Editing an antibody Fv against a DUF6894 domain-containing protein

The target is a DUF6894 domain-containing protein from Hyphomicrobiales.

Target sequence: MTHYFIDTFDGMLDVRDGIGAEFASYDRACAEARRAVRDMIRDYTDDGGSRPISVSVRNRDGKTVYALRLDLSESFDRDD

Starting Fv, numbered sequentially along each chain: VH: QVQLVQSGAEVKKPGASVKVSCKASGYNFKYLYIHWVRQAPGQGLEWMGTIDVLLGKTNYAQKFQGRVSMTRDTSTSTVYMELSSLRYEDTAVYYCARPLVVPPNEGTIVVKNALDYWGQGTLVTVSS VL: QSVLTQPASVSGSPGQSITISCTGTSSNIGYSDSVSWYQQHPGKAPKLMIYEVSKRPSGVSSRFSGSKSGNTASLTISGLQAEDEADYYCFSFDDNYQGVFGGGTKLTVL

In silico complex, binder last:
Amino acid sequence: MTHYFIDTFDGMLDVRDGIGAEFASYDRACAEARRAVRDMIRDYTDDGGSRPISVSVRNRDGKTVYALRLDLSESFDRDD
Amino acid sequence: QVQLVQSGAEVKKPGASVKVSCKASGYNFKYLYIHWVRQAPGQGLEWMGTIDVLLGKTNYAQKFQGRVSMTRDTSTSTVYMELSSLRYEDTAVYYCARPLVVPPNEGTIVVKNALDYWGQGTLVTVSS
Amino acid sequence: QSVLTQPASVSGSPGQSITISCTGTSSNIGYSDSVSWYQQHPGKAPKLMIYEVSKRPSGVSSRFSGSKSGNTASLTISGLQAEDEADYYCFSFDDNYQGVFGGGTKLTVL
């Protein structure tokens, strides 16, 4: 088991994790962080616009060892 | 205002299970951990474990490994702690607690490894 | 389960300063920068007084201070008041991410 910290940005709130969790491996930490982005998309509101959602994995030394950024953008061609 | 409201007192027989709820309000529930701590009558505080609400990952105190289960329901902003195979020494007040958060900058919070807000406690009595 | 060692009781008179020790090992107190202290009055939930060894959360009196040296953390309460009479617990995570409380110290204000 290896301890990692999962930091998130949901487009409005930036959360730095000071507690962390135990993961079976680096790859498992990345996979679970990726799942967290999918869960954060579910909470994204209509007024989100083109805001990034991101997650990063930090090791015990404070180094970011994985990051995922999702950019949501919309394109409109008005049907007037 | 942050609040943690726990379910009511319970009386159980040895060998039964108990499930205590902790309903959170007044903060962004999904991004923060919840700890569980118990206190037997006349005794000190004992850490039972932590649940990461975002990931659903748990970290249990070794003493309770195999008897404790912590879960969350984000739709109701509630966490649960279930303790099985109850013994007389499990008689205690059970607390949920949220970590301290400090805002170093506007729009950013840092989750600290300290227990800032506590529920009111749930007395669980194990008796025959 | 590990327990951090605290004196069972301490006492002081109003206006005095007292210090409560919390001794662990290199694997918990000596390892962690996240030592915290809790005050608990009878029948109440604990209240966070100190975090990260020496920092005070908002609303906690500057009469409360914390420090750490080696494997021992200390809580100092200056200018003792009657309402300081309570139980005090230290807390730390160890290097295996297990939470460990101290045994608790009963403070009596005489």

All structures and binding changes here are computed rather than measured, with each mutant ranked by how good its predicted interface looks.

1. The first mutant combines L to M at VH position 55, I to L at VH 109 and Y to L at VL 97. It ranks far lower than the starting design, which remains the current lead. VH M55 trades target F23 and a backbone hydrogen bond with R35 for contact with I6 and E32. VH L109 no longer reaches target V15, and VL L97, lacking a hydroxyl, loses the hydrogen bond to target R60. The salt bridge from VH K57 to target E32 also goes, so blame is hard to assign.

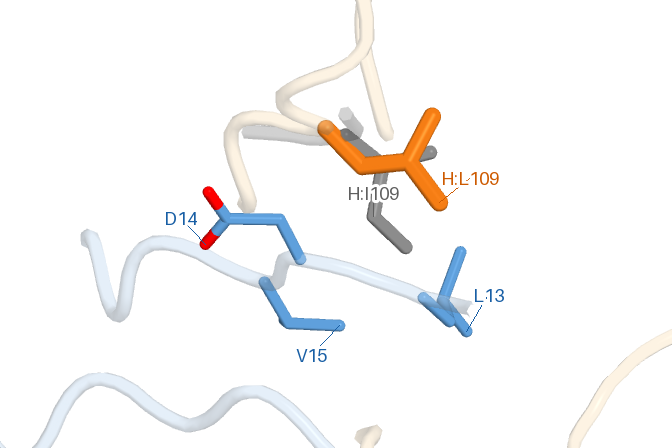
VH I to L at 109 beside target L13, D14 and V15, with the old side chain gray, the new one orange and target residues blue. Each close-up shows one of several predicted models, with close polar atoms joined by dashes; the description keeps to bonds found in a majority of the models.

2. Changing I to K at VH 109, in CDR-H3, ranks far lower too. The isoleucine lies against target L13 and V15 while its backbone pairs with D14 and R16. The mutant has no reliable pose, but a charged side chain is probably a poor partner for that hydrophobic patch.

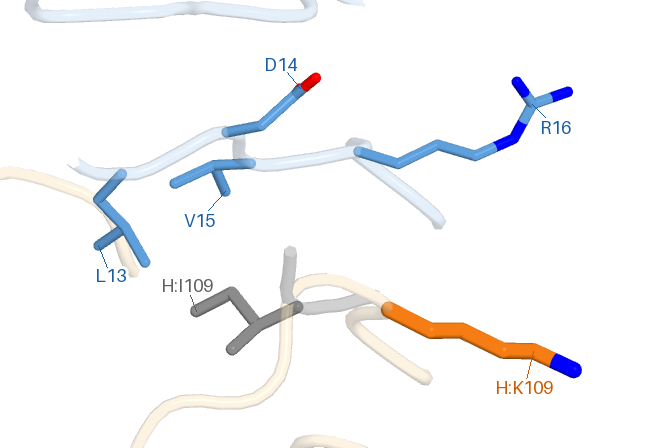
VH I to K at 109, overlaid on the earlier pose near target L13, D14, V15 and R16.

3. Next come K to Y at VH 30, Y to F at VH 33 and P to F at VH 99. The ranking drops steeply, and the complex cannot be placed with confidence. These edits remove the charge that pairs with target D43, the hydroxyl available to D17 and G20, and the compact ring against I19. Any of them could be responsible.

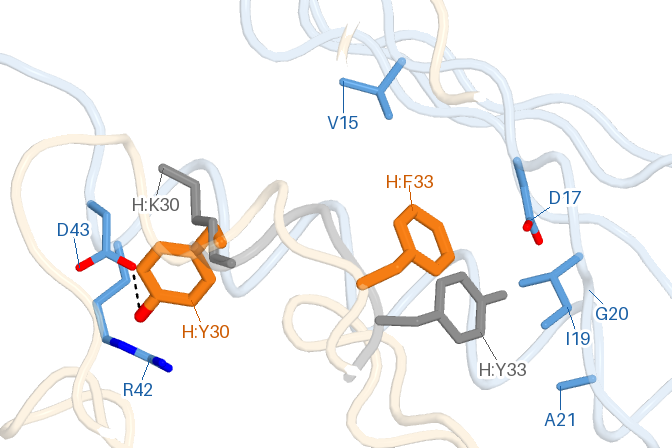
VH Y to F at 33 and K to Y at 30, with target D17, I19, G20 and D43.

4. With Y to F at VH 31, L to N at VH 54 and T to Y at VH 108, the design ranks far lower and its pose is again uncertain. Phenylalanine cannot make the hydrogen bond from VH Y31 to target D10. Asparagine is a polar replacement for the leucine on target A36, and tyrosine adds bulk beside D14. Their effects cannot be separated.

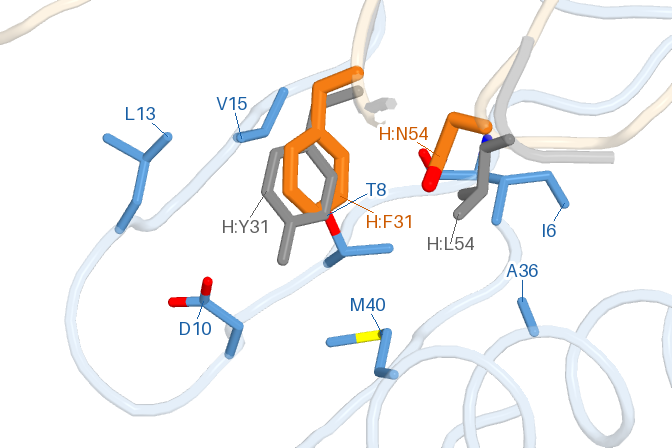
VH Y to F at 31 and L to N at 54, overlaid on the earlier pose near target D10, L13, V15 and A36.

5. Y to L at VH 33, on its own, lands far below the current lead. The tyrosine in CDR-H1 covers target D17, I19 and G20, hydrogen bonding to D17 and the G20 backbone. Leucine keeps only the I19 contact, which suggests that hydrophobic contact alone is not enough beside this loop.

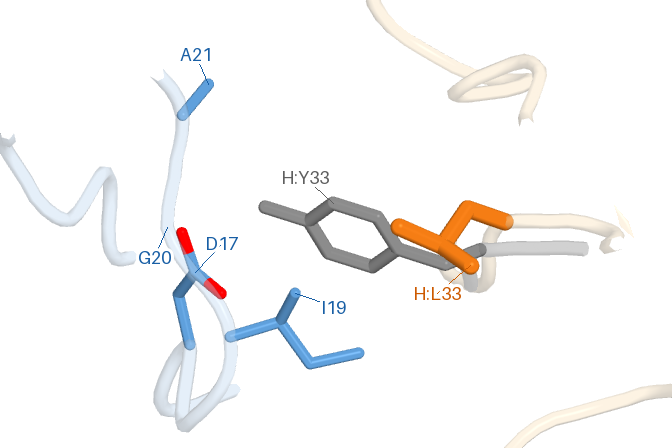
VH Y to L at 33, with target D17, I19, G20 and A21.

6. Y to H at VH 33 ranks higher and becomes the current lead. Histidine touches target I19 and keeps the hydrogen bond to the G20 backbone, though it lets go of D17. Set beside the leucine result, this points to the G20 bond as the more useful one. The contacts don't show why histidine beats tyrosine. VH L55 and N59 gain contact with target E32 and E22 respectively, but VH K57 and VL Y97 lose hydrogen bonds, and VH D52 now sits close to the like-charged target D17.

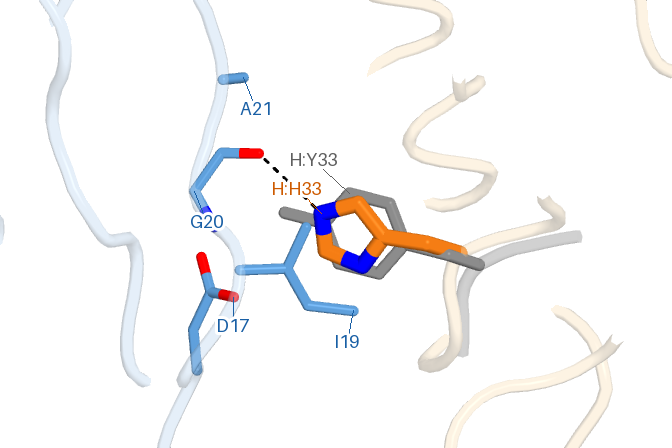
VH Y to H at 33, with target D17, I19, G20 and A21.

7. Swapping V to E at VH 110 leaves the ranking about level, so the edit is not kept. Both side chains rest against target R16. A glutamate might be expected to pair with that arginine, but no salt bridge appears.

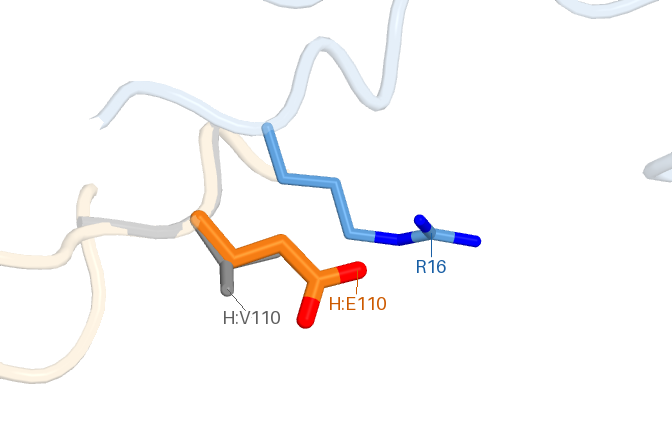
VH V to E at 110, next to target R16.

8. The mutant with K to H at VH 57, in CDR-H2, ranks lower. In the current lead, the lysine lies across target A21 and F23. Histidine keeps F23, gives up A21, touches E32 and hydrogen bonds to the E22 backbone, so the contacts offer no clear reason for the drop. A long, positively charged side chain may simply suit this acidic neighborhood better.

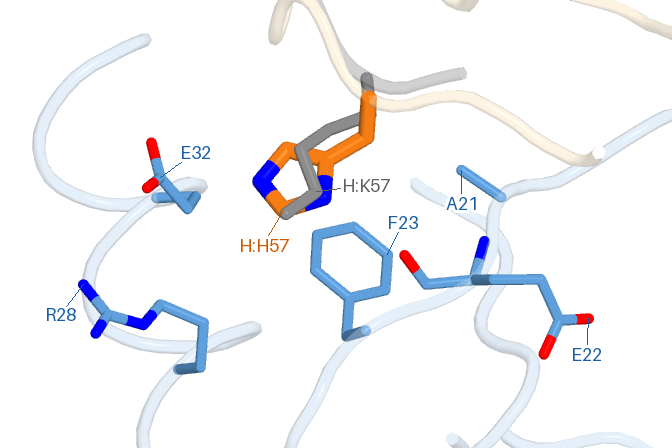
VH K to H at 57, with target A21, E22, F23 and E32.

9. K to D at VH 30, Y to R at VH 31 and Y to K at VL 97 together rank far lower, without a dependable pose. Charge is one plausible cause: aspartate would face target D43 in place of a salt bridge, and lysine would sit near target R60. The design also loses the VH 31 ring that covers target D10, L13 and V15.

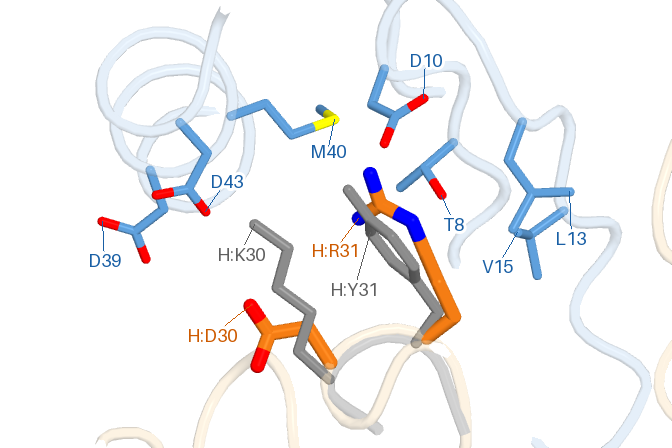
VH Y to R at 31 and K to D at 30, overlaid on the earlier pose near target D10, L13, V15 and D43.

10. This mutant carries Y to T at VH 31, L to I at VH 54 and I to W at VH 109, and it falls a long way in rank. Short VH T31 reaches target V15 but loses D10 and L13, while VH I54 only grazes A36 and its surroundings. VH W109 preserves the isoleucine's contacts, although nearby VH G107 loses its backbone bond to target D14 and VH N113 leaves I19. The interface thins in several places at once.

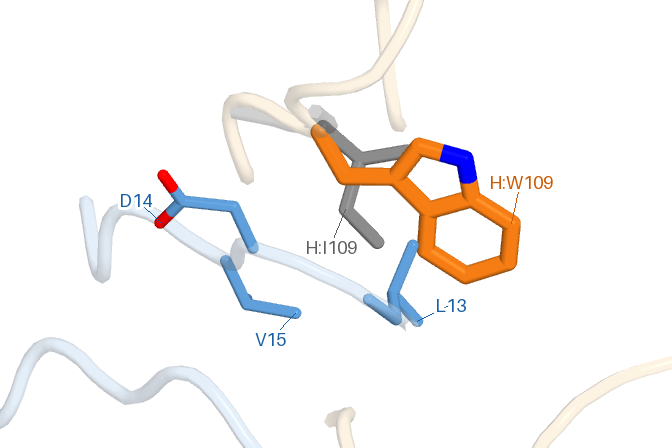
VH I to W at 109, with target L13, D14 and V15.

11. F to L at VL 93 ranks about the same and is not carried forward. Neither residue at this CDR-L3 position makes lasting contact with the target, which fits the lack of effect.

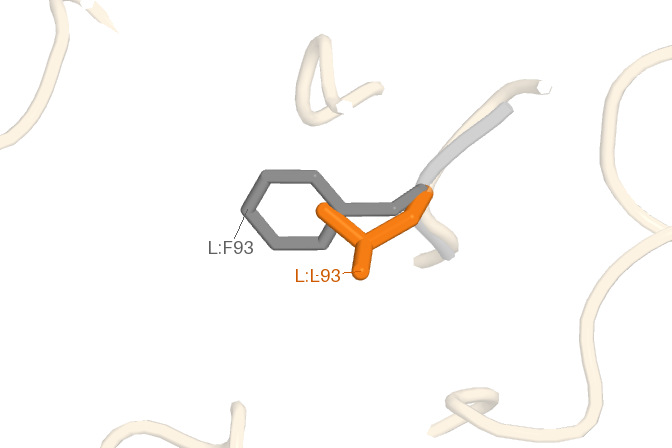
VL F to L at 93, with no target residue close enough to draw.

12. Combining L to F at VH 54, L to A at VH 55 and Y to H at VL 31 gives a much lower rank. VH F54 extends its reach from target A36 to I6, T8 and M40. However, VH A55 is too short to fill the leucine's place against target I6, F23 and E32, and VL H31 loses the hydrogen bond to R60. Those losses may outweigh the added contact, though the larger ring could carry its own cost.

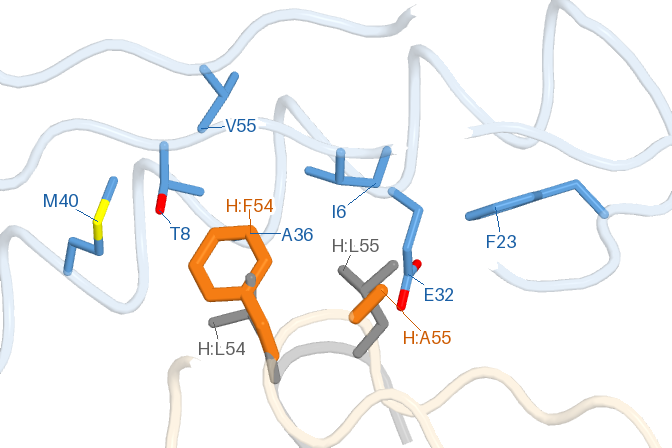
VH L to F at 54 and L to A at 55, with target I6, T8, F23, E32, A36 and M40.

13. K to R at VH 57, G to N at VH 107 and I to G at VH 109 also rank far lower. The arginine looks well placed, adding a salt bridge to target E32 and a hydrogen bond to the E22 backbone. Both CDR-H3 positions keep their backbone bonds, but glycine has no side chain to cover target L13 and V15. That loss, perhaps with a floppier loop, is the likeliest cause, although it is not tested alone.

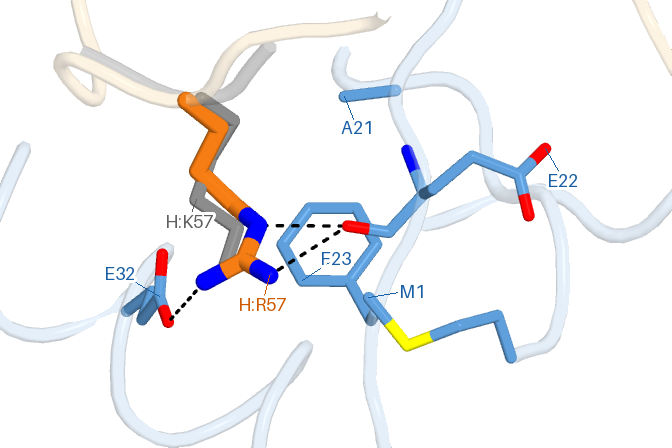
VH K to R at 57, with target A21, E22, F23 and E32.

14. The mutant with N to A at VH 28, D to F at VH 52 and E to P at VH 106 ranks higher, and all three edits pass into the current lead. At VH 52, an acid close to target D17 gives way to a ring that rests against I6 and D17, plausibly replacing repulsion with packing. VL Y97 also regains its hydrogen bond to target R60, while VH Y31 slips off L13. The residues at VH 28 and 106 make little or no contact before or after. Still, they could shape their loops, so F52 cannot take sole credit.

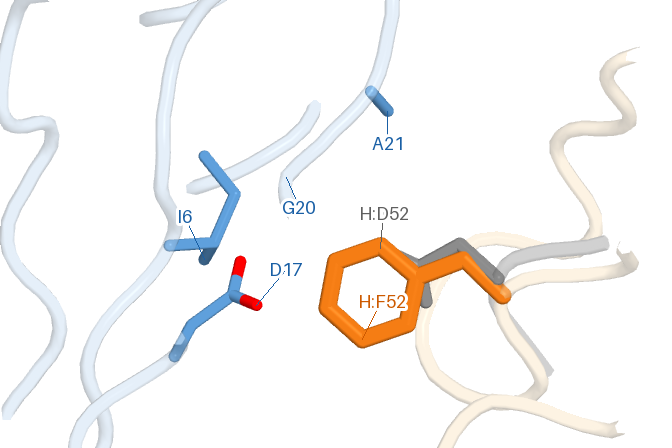
VH D to F at 52, with target I6, D17, G20 and A21.

15. P to W at VH 99 sends the design far down the ranking. Both residues touch target I19, but with tryptophan present, VH F52 loses contact with target D17. The large ring may crowd this spot, or CDR-H3 may need proline's rigidity.

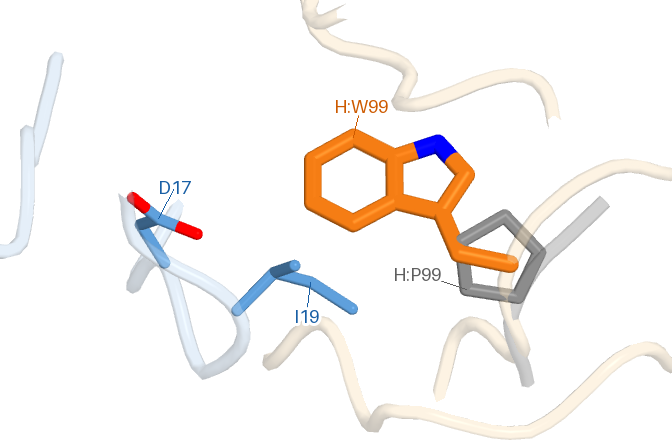
VH P to W at 99, with target D17 and I19.

16. With P to R at VH 106, the rank is essentially unchanged and proline stays. Neither side chain engages the target consistently. This suggests that proline itself is not essential to the gain in mutant 14.

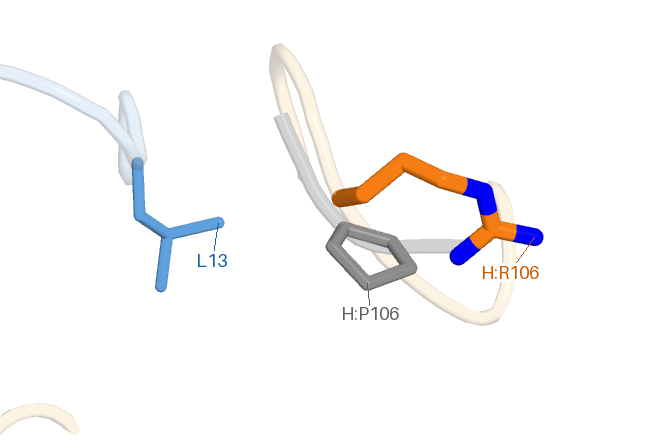
VH P to R at 106, near target L13.

17. H to Y at VH 33, F to L at VH 52 and T to V at VH 108 rank lower as a set. The restored tyrosine hydrogen bonds to target D17 again, and VH Y27 picks up D10 and L13. Meanwhile VH L52 holds target I6 but not D17, VH K57 leaves A21, and VH V108 touches D14 as threonine does. The added contacts bring no net benefit, consistent with the earlier preference for histidine, though the loss of F52 could also matter.

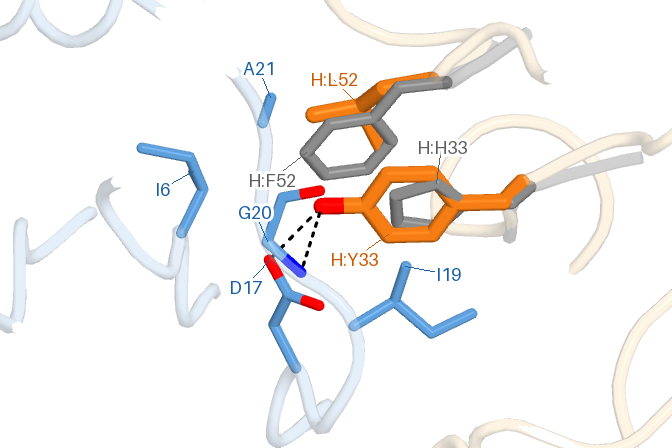
VH H to Y at 33 and F to L at 52, with target I6, D17, I19 and G20.

18. A mutant with H to R at VH 33, F to S at VH 52 and G to N at VH 107 ranks far below the current lead. VH R33 keeps target I19 and the G20 bond, and VH N107 still pairs with the D14 backbone. Small VH S52 loses both target I6 and D17, while VH L55 comes off F23 and VL Y31 loses its bond to R60. The gap at VH 52 is a reasonable suspect, but the other edits are not cleared.

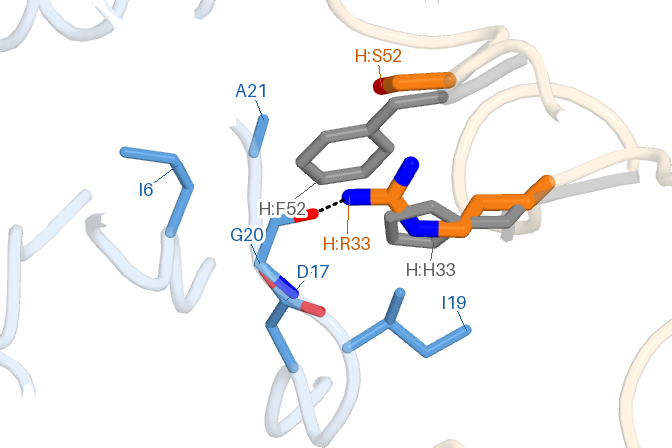
VH H to R at 33 and F to S at 52, with target I6, D17, I19 and G20.

The best design is mutant 14, which ranks far higher than the start and has a confidently predicted interface. Its edits are all in VH: N to A at 28, Y to H at 33, D to F at 52 and E to P at 106.

Final sequence: VH: QVQLVQSGAEVKKPGASVKVSCKASGYAFKYLHIHWVRQAPGQGLEWMGTIFVLLGKTNYAQKFQGRVSMTRDTSTSTVYMELSSLRYEDTAVYYCARPLVVPPNPGTIVVKNALDYWGQGTLVTVSS VL: QSVLTQPASVSGSPGQSITISCTGTSSNIGYSDSVSWYQQHPGKAPKLMIYEVSKRPSGVSSRFSGSKSGNTASLTISGLQAEDEADYYCFSFDDNYQGVFGGGTKLTVL

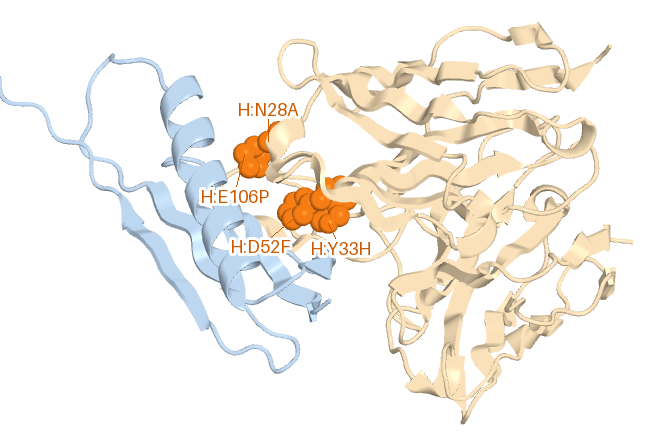
The final complex, with the target pale blue, the binder pale orange and side chains that differ from the start as orange spheres.

For this target, the predictions favor a CDR-H3 whose backbone, at VH 107, 109 and 111, pairs with target D14, R16 and G18. They favor hydrophobic isoleucine at VH 109 over target L13 and V15, and compact proline at VH 99 against I19. VH 33 does best with histidine, a small polar ring that hydrogen bonds to the target G20 backbone. VH 57 prefers lysine to histidine, and in the final model it bridges to target E32.

Other preferences rest on combined edits and are less certain. They include phenylalanine at VH 52 against target I6 and D17, and leucines at VH 54 and 55 against A36 and F23. Lysine at VH 30 pairs with target D43, while tyrosines at VH 31, VL 31 and VL 97 hydrogen bond to D10 or R60. VH 106, VH 110 and VL 93 tolerate the edits tried without gaining from them.

The predictions argue most directly against lysine at VH 109, leucine at VH 33 and tryptophan at VH 99. More tentatively, they discourage placing like charges near target D17, D43 or R60, and shrinking the side chains at VH 52, 55 or 109.